# Fitting a nanobody to dephospho-CoA kinase

How do you grip a surface where charged and oily side chains sit close together? Covering the oily ones is generally rewarding, but a polar group pulled out of water needs a new partner. That is the problem posed by this largely helical site on dephospho-CoA kinase from an unclassified Paludibacter.

Here is the target: MKKPKVIGITGGIGSGKSTLSDLLRGQGYPVYDTDMEARRLQNTDEALVHSTKELLGEEVYREGLLDRSKVAAMVFTDSVLLRQLTALVHPVVKHDFKEWLDKQTARSVFIESAVLFEGGFDALTDTVIVVTAPEELRIRRVMDRDGISRAQVMARIKNQLPEAEKLMKADIIITTDKGISTDVFSRITSLFKR

And here is our starting binder, a nanobody: QVQLVETGGGSVQAGDSLTLSCAASERLSSFLVMGWYRQVPGKEREPVAALIISSGSTNYADSVEGRFTISRDNAKNTMYLRMSSLKPEDTAVYYCAAVRKGSSIQDGFYWGQGTQVTVSS

Here is the predicted structure of the unmutated complex.
Amino acid sequence: MKKPKVIGITGGIGSGKSTLSDLLRGQGYPVYDTDMEARRLQNTDEALVHSTKELLGEEVYREGLLDRSKVAAMVFTDSVLLRQLTALVHPVVKHDFKEWLDKQTARSVFIESAVLFEGGFDALTDTVIVVTAPEELRIRRVMDRDGISRAQVMARIKNQLPEAEKLMKADIIITTDKGISTDVFSRITSLFKR
Amino acid sequence: QVQLVETGGGSVQAGDSLTLSCAASERLSSFLVMGWYRQVPGKEREPVAALIISSGSTNYADSVEGRFTISRDNAKNTMYLRMSSLKPEDTAVYYCAAVRKGSSIQDGFYWGQGTQVTVSS
């Protein structure tokens, strides 16, 4: 049997990407949650635990569990340390996903990540769904009201908003301002067989 | 999901005080760390102040120690940065940031839109 088709799901804050993931799970689709699995691997992957201790110190683990508040405080004040931690974690998650994928018998599987593009997880996917929320509708309203281009609206919105770049890279865009309609969900399931 | 909204920026004179607010869309107990960064044009963002939510412990950049105070109001889901004895070199865009309990730490940073602070001589 050929490899499953891999569909990436990403989206910004309040986008509803987890709602889409939950609906897909309810229909029997395998969905890999990178955030949840990263948290698991940080406690259970022996090599990652070792590397994390080398980077941050032995004291970031207490009774075999990562002290998340301590690590968060350390990386919050040290952007170099944050990048170093990211560089340890992301390869382990990508490897774990590939092992998880090898166990799947479904024709389509999903990988959900808030950092799908930023972390290079999109390279593991065949198709990318971006789930977006009222922010995009707000942008369009400003364009229409003020008679200005999308580029001009985006320039007014600070460059810390990578959502526009995500939307440009999406293969499928789902808007969730009123939840995910039955019609939209049915289209997704008709495109991607179990 | 988390939204962070900064308010309180503006233009002031050297020596003045200003208080920034960061309203969160969730209870503050949902976060591990919240704090402030700032960015001067042409430079990378730098951390200014951090608050560990569970302990109340604070951390400040050397350049603002003794002048800036981070605090919170749990009832309003709001964090504050009180800036006193402002200097022209404090001129920057100030960003609220947070790391959420439910997210992986390295991928769980949330940012506000930024608010401009301008300090004239």

Numbering runs sequentially along each chain, without a special antibody scheme. Every structure and binding effect here is computed, and none is measured. Each trial mutates the best design so far, which we call the template.

## Trial 1: Positions 50 and 103

We begin with histidine in place of Ala50 and tyrosine in place of Ser103. The alanine, in CDR2, rests against target Phe76, and the serine, in CDR3, hydrogen-bonds through the backbone to target Arg68.

The pair appears highly detrimental to predicted binding. No reliable bound arrangement emerges. Either ring might be too bulky, but we cannot tell which.

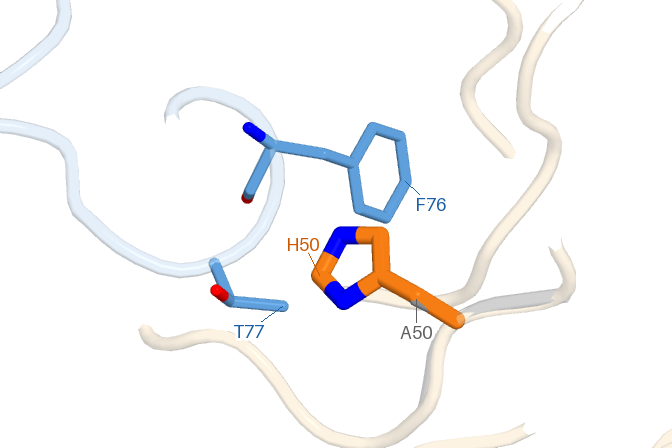
Histidine in place of Ala50, overlaid on the earlier pose near Phe76 and Thr77, with the old side chain gray, the new one orange and target residues blue. The close-ups each come from a single predicted structure, whose polar contacts are dashed; some don't hold up in repeat predictions, and the text doesn't count them.

## Trial 2: Positions 106 and 107

In CDR3, we try valine in place of Gln106 and serine in place of Asp107. The glutamine hydrogen-bonds to target Gln42 and lies against Leu85, Thr86 and Val89. The aspartate bonds to target His90 and touches Val115, close to the negative Asp35.

Bottom line on this pair: improved predicted binding, so it becomes the template. Val106 keeps the packing and adds target His90, including a backbone hydrogen bond, while Ser107 hydrogen-bonds to target Asp35. Elsewhere, binder Glu44 gains a salt bridge to target Arg83. Relieving charge repulsion and matching an oily patch could both contribute.

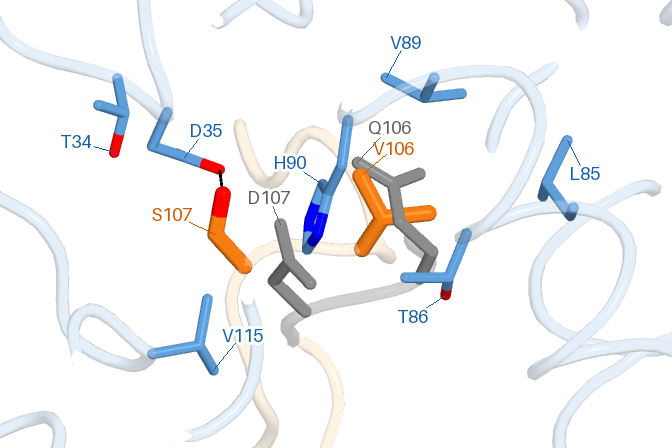
Valine in place of Gln106 and serine in place of Asp107, with target Asp35, Leu85, Thr86, Val89 and His90.

## Trial 3: Positions 107 and 109

Next come tyrosine in place of Ser107, which bonds to target Asp35, and glutamate in place of Phe109, which nestles against target Phe76 and Leu82.

The expected effect on affinity is strongly detrimental. Tyr107 reaches widely and bonds to target His90, but Glu109 only grazes Phe76, and binder Val106 loses its backbone bond. Putting a charge on an oily patch is a plausible cause, though the tyrosine may share the blame.

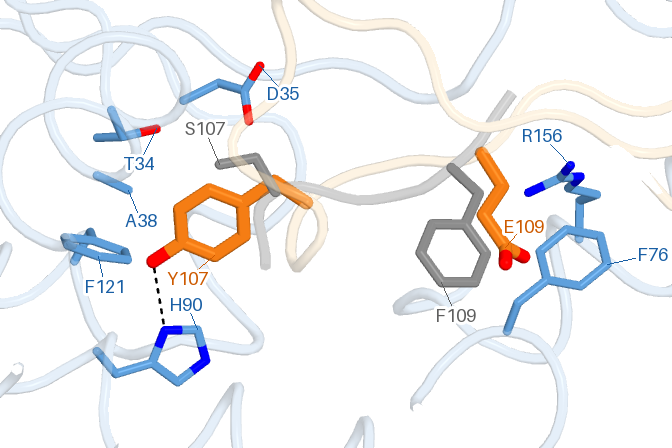
Tyrosine in place of Ser107 and glutamate in place of Phe109, with target Asp35, Phe76 and His90.

## Trial 4: Position 32

Now consider isoleucine in place of Leu32, a CDR1 residue lying across target Arg68, Ser69 and Ala72.

With this mutation, the nanobody is predicted to bind about as strongly, and we keep the leucine. Isoleucine touches the same residues, suggesting that this spot accepts either branching pattern.

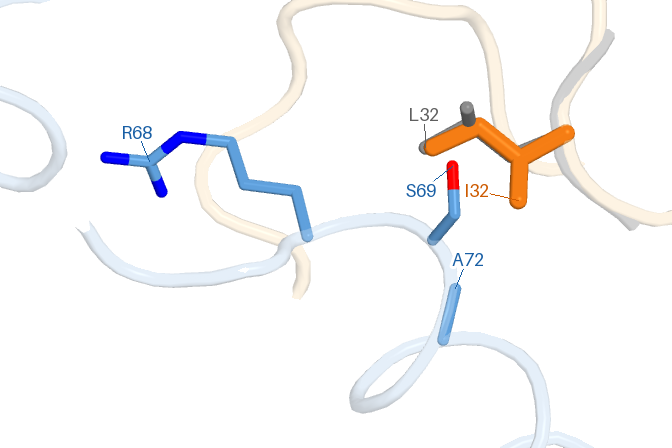
Isoleucine in place of Leu32, beside target Arg68, Ser69 and Ala72.

## Trial 5: Positions 103 and 104

We put asparagine in place of Ser103 and glycine in place of Ser104. Ser103 now only brushes the target. Ser104 fits against target Asp35, Ala38 and Arg39, with backbone hydrogen bonds to Asp35 and Gln42 and a side-chain bond to Asp35.

These mutations appear very damaging to modelled binding. The model finds no dependable placement. Glycine removes a bonding hydroxyl and may loosen the loop, although the asparagine could matter too.

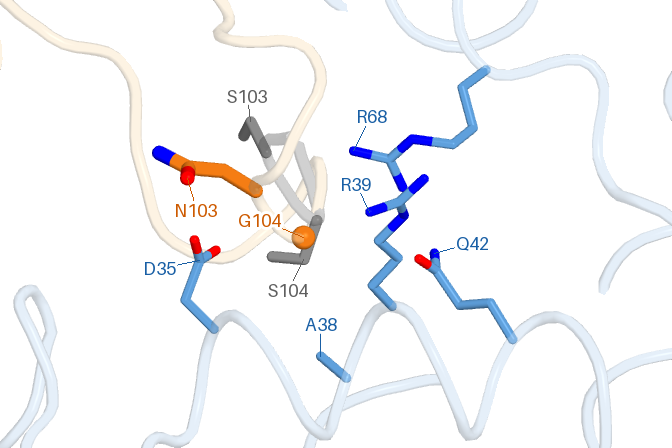
Asparagine in place of Ser103 and glycine in place of Ser104, near target Asp35, Arg39 and Gln42.

## Trial 6: Position 97

What about methionine in place of Ala97? This residue, at the base of CDR3, touches target Phe76.

The bottom line is much poorer predicted binding. Methionine still meets Phe76, but binder Phe109 no longer does, and the Glu44 salt bridge disappears. The longer chain probably crowds the space around the target's ring.

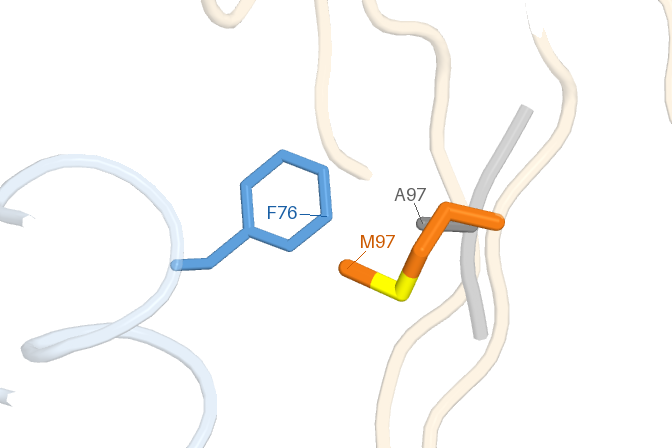
Methionine in place of Ala97, beside target Phe76.

## Trial 7: Position 33

In CDR1, we try alanine in place of Val33, which covers target Ala72, Ala73 and Phe76.

The predicted effect on affinity is detrimental. Alanine reaches only Phe76. Valine's extra methyl groups seem to be needed to fill the space over the target's small alanines.

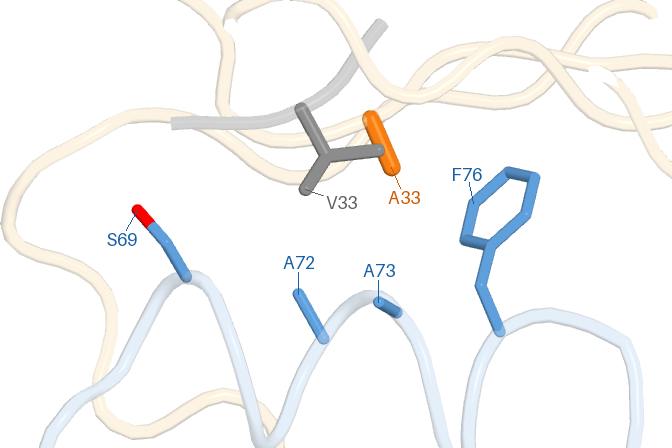
Alanine in place of Val33, with target Ala72, Ala73 and Phe76.

## Trial 8: Positions 35 and 50

Here we have arginine in place of the binder's Gly35 and serine in place of Ala50. The CDR1 glycine skims target Phe76, and the alanine sits against it.

So mutated, the nanobody is expected to bind far less strongly. No convincing complex is found. A long, charged arginine may not fit beside that ring, but serine also makes the surroundings more polar, and the effects cannot be separated.

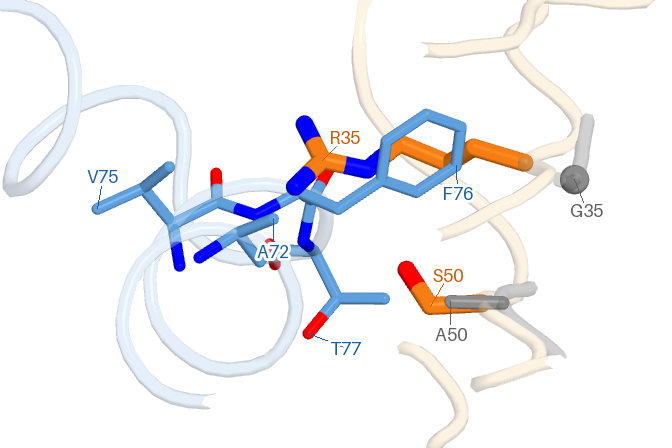
Arginine in place of Gly35 and serine in place of Ala50, overlaid on the earlier pose near target Phe76.

## Trial 9: Positions 101 and 106

We try arginine in place of Lys101, which has no persistent target contact, and glutamine in place of Val106, which lies on target Leu85, Thr86, Val89 and His90.

The combination appears detrimental to computed binding. Arg101 makes a backbone bond to target Arg68, but Gln106 touches only Thr86 and Val89, and binder Ser104 loses part of its hold. This fits a preference for valine at 106, without isolating it.

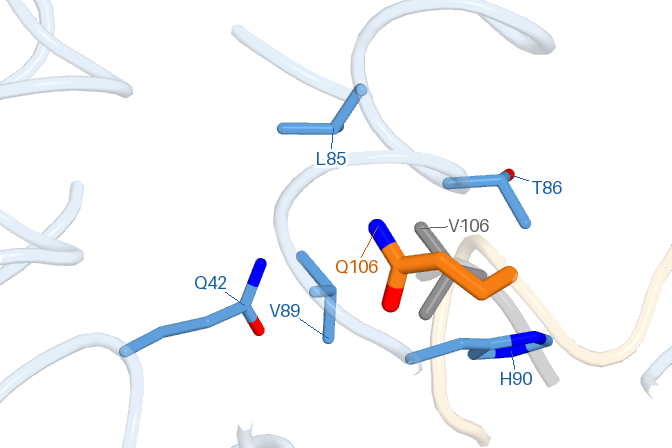
Glutamine in place of Val106, with target Leu85, Thr86, Val89 and His90.

## Trial 10: Position 104

Take threonine in place of Ser104, the residue bonded to target Asp35 and Gln42.

Bottom line on threonine: far poorer predicted binding. The binder has no trustworthy position on the target. Threonine keeps the hydroxyl, so its added methyl group probably crowds the site or disturbs the loop's shape.

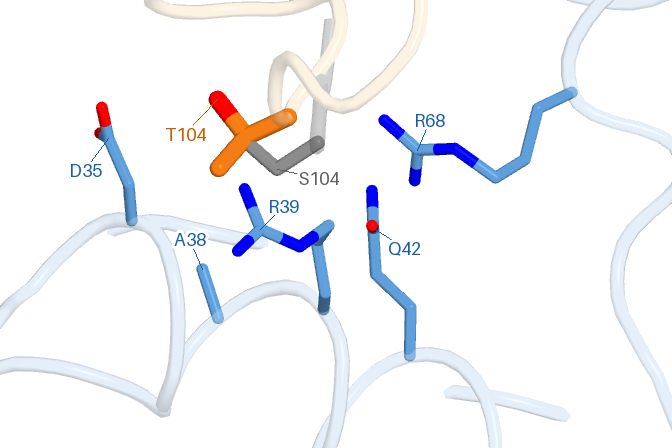
Threonine in place of Ser104, near target Asp35, Ala38, Arg39 and Gln42.

## Trial 11: Positions 32 and 109

Now we pair glutamate in place of Leu32 with leucine in place of Phe109. The former residues touch, respectively, target Arg68, Ser69 and Ala72, and target Phe76 and Leu82.

The modelled effect on affinity is unfavorable. Glu32 hydrogen-bonds to target Ser69 but leaves Arg68 and Ala72, while Leu109 keeps Phe76 and misses Leu82. The new bond apparently cannot repay the packing lost at these positions.

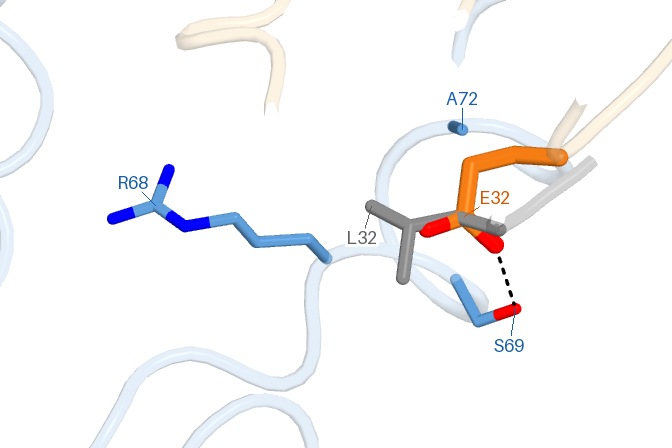
Glutamate in place of Leu32, beside target Arg68, Ser69 and Ala72.

## Trial 12: Position 52

In CDR2, we put threonine in place of Ile52, which leans on target Ala73.

With this mutation, the nanobody is predicted to bind more strongly, and it becomes the template. Thr52 makes only glancing contact with target Ser69 and Ala73, but binder Ser54 now hydrogen-bonds to Ser69. The smaller, more polar residue may let the loop settle differently. The Glu44 salt bridge goes, so it seems dispensable.

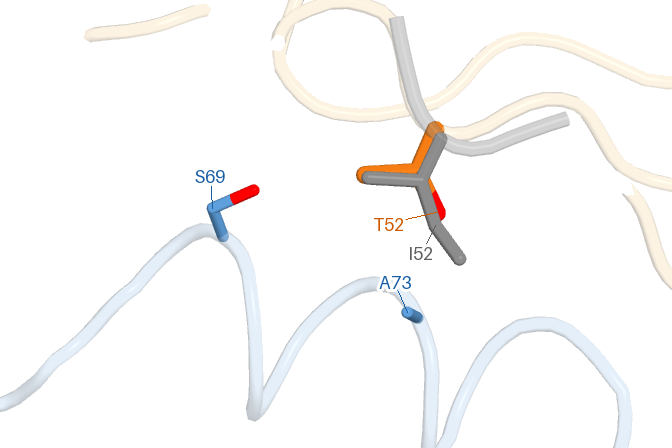
Threonine in place of Ile52, near target Ser69 and Ala73.

## Trial 13: Position 103

Next is alanine in place of Ser103, which lightly touches target Asp35, Arg39 and Arg68.

Alanine appears detrimental to predicted binding. It hardly meets the target either, but binder Ser104 loses its side-chain bond to Asp35 and its contact with Ala38, and Ser54 lets go of target Ser69. Ser103 may therefore work indirectly, by shaping the loop.

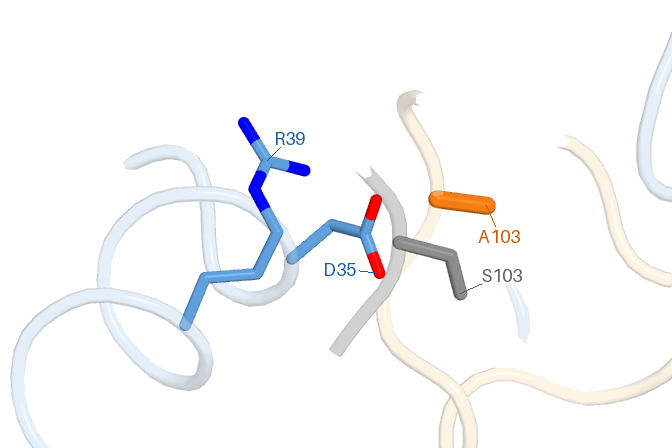
Alanine in place of Ser103, near target Asp35 and Arg39.

## Trial 14: Positions 103 and 110

We try glutamate in place of Ser103 and serine in place of Tyr110. Both old contacts are faint, the serine's around target Asp35 and the tyrosine's with target Ile13.

The bottom line is poorer computed binding. Both new residues touch Ile13, and Glu103 makes a backbone bond to target Arg68. But its charge lies near Asp35, to which binder Ser104 no longer hydrogen-bonds. Repulsion is a reasonable suspect, though the mutation at 110 may contribute.

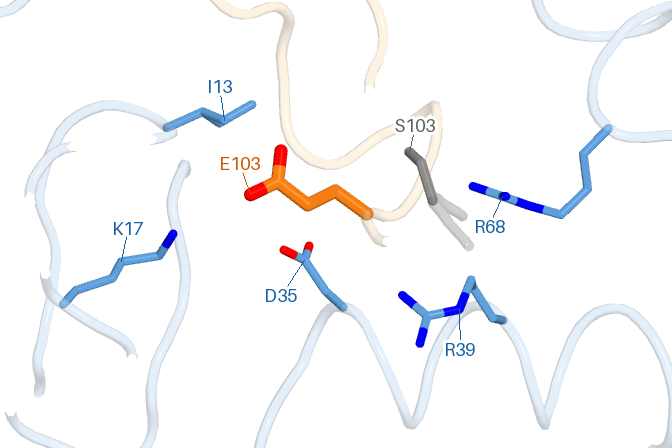
Glutamate in place of Ser103, with target Ile13, Asp35 and Arg68.

## Trial 15: Position 102

Consider serine in place of Gly102, a CDR3 residue with a backbone hydrogen bond to target Arg39.

Essentially no effect on affinity is expected, and the glycine stays. Serine keeps that bond, with some contacts gained and lost nearby. A main-chain interaction can plausibly tolerate a small added side chain.

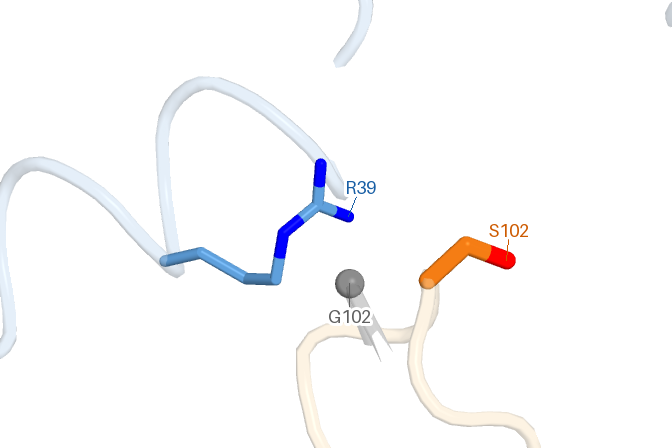
Serine in place of Gly102, beside target Arg39.

## Trial 16: Positions 59 and 105

We put leucine in place of Asn59 and phenylalanine in place of Ile105. The CDR2 asparagine touches target Thr77, and the CDR3 isoleucine sits against target Arg68, Val71 and Ala72.

With both mutations, the nanobody is predicted to bind less strongly. Those contacts persist, and Phe105 adds target Val75 and Leu85, but binder Val106 loses its backbone bond to His90. The ring may displace the loop, though we cannot exclude the leucine as a cause.

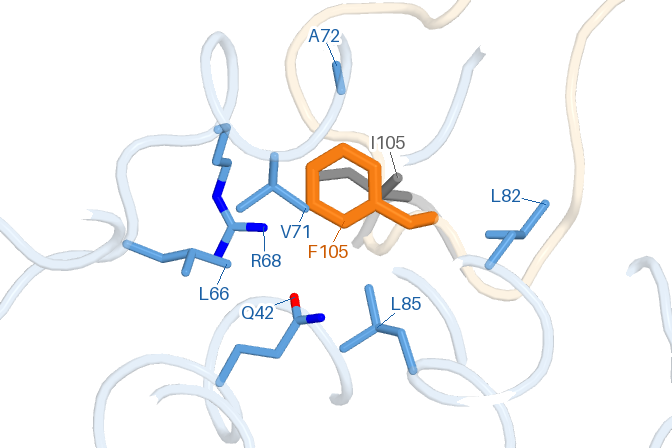
Phenylalanine in place of Ile105, with target Arg68, Val71, Ala72 and Leu85.

## Trial 17: Positions 104 and 109

Now we combine threonine in place of Ser104, which bonds to target Asp35 and Gln42, with leucine in place of Phe109, which contacts target Phe76 and Leu82.

The pair appears severely detrimental to modelled binding. No credible complex forms in the model. Threonine alone did the same on the previous template, so we learn little about the leucine.

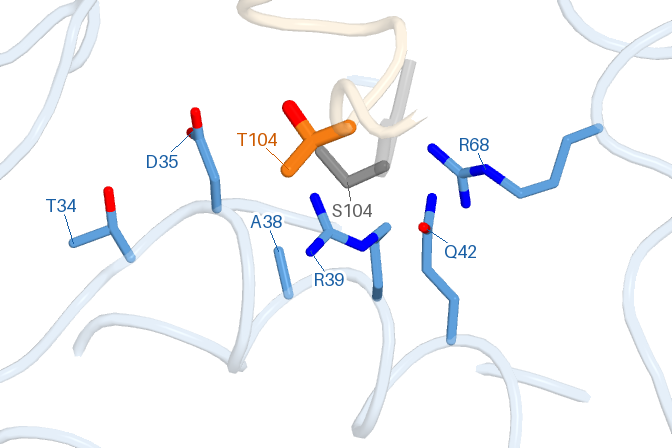
Threonine in place of Ser104, with target Asp35, Arg39 and Gln42.

## Trial 18: Position 104

We try histidine in place of Ser104, which is tucked against target Asp35, Ala38 and Arg39.

Bottom line on histidine: much poorer predicted binding. It keeps those neighbors and bonds to target Gln42, but serine's bonds to Asp35 vanish, as do the hydrogen bonds from binder Ser54 and Val106. The ring probably fits only by shifting the binder.

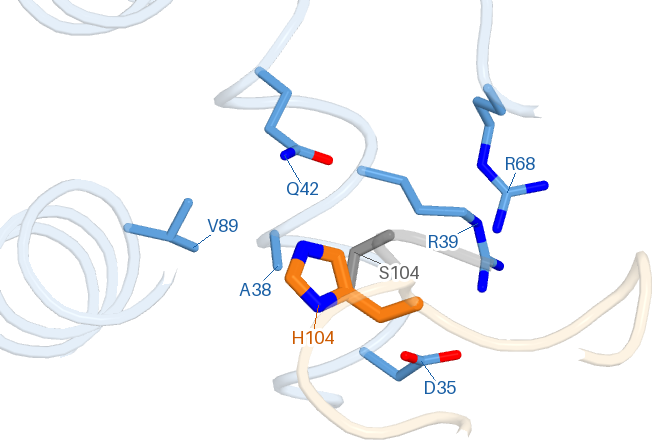
Histidine in place of Ser104, among target Asp35, Ala38, Arg39 and Gln42.

## What this target wants

The best design is the one from trial 12, with threonine in place of Ile52, valine in place of Gln106 and serine in place of Asp107: QVQLVETGGGSVQAGDSLTLSCAASERLSSFLVMGWYRQVPGKEREPVAALTISSGSTNYADSVEGRFTISRDNAKNTMYLRMSSLKPEDTAVYYCAAVRKGSSIVSGFYWGQGTQVTVSS

It is predicted to bind far better than the start, with moderate confidence in the modelled interface.

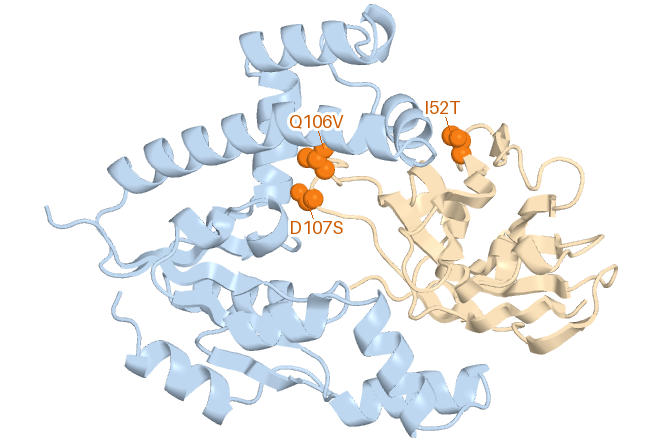
The final complex, with the target pale blue, the binder pale orange and side chains that differ from the start as orange spheres.

The predictions favor a close, largely nonpolar fit around target Phe76, supplied by binder Val33, Tyr37, Ala50, Ala97 and Phe109. Position 97 does better with alanine than methionine, and 33 with valine than alanine. Combined mutations also suggest keeping 35 and 50 small and 109 aromatic. Along the neighboring helices, they support leucine or isoleucine at 32, isoleucine at 105 and valine at 106.

Around target Asp35, they favor small, neutral hydrogen-bonding residues: serine at binder positions 103, 107 and especially 104, where even threonine is poorly tolerated. Threonine at 52 is favored too, perhaps because it helps Ser54 reach target Ser69.

What they discourage is negative charge near target Asp35, charge or added bulk beside Phe76, and larger side chains that gain contacts at the expense of the CDR3 loop's hydrogen bonds.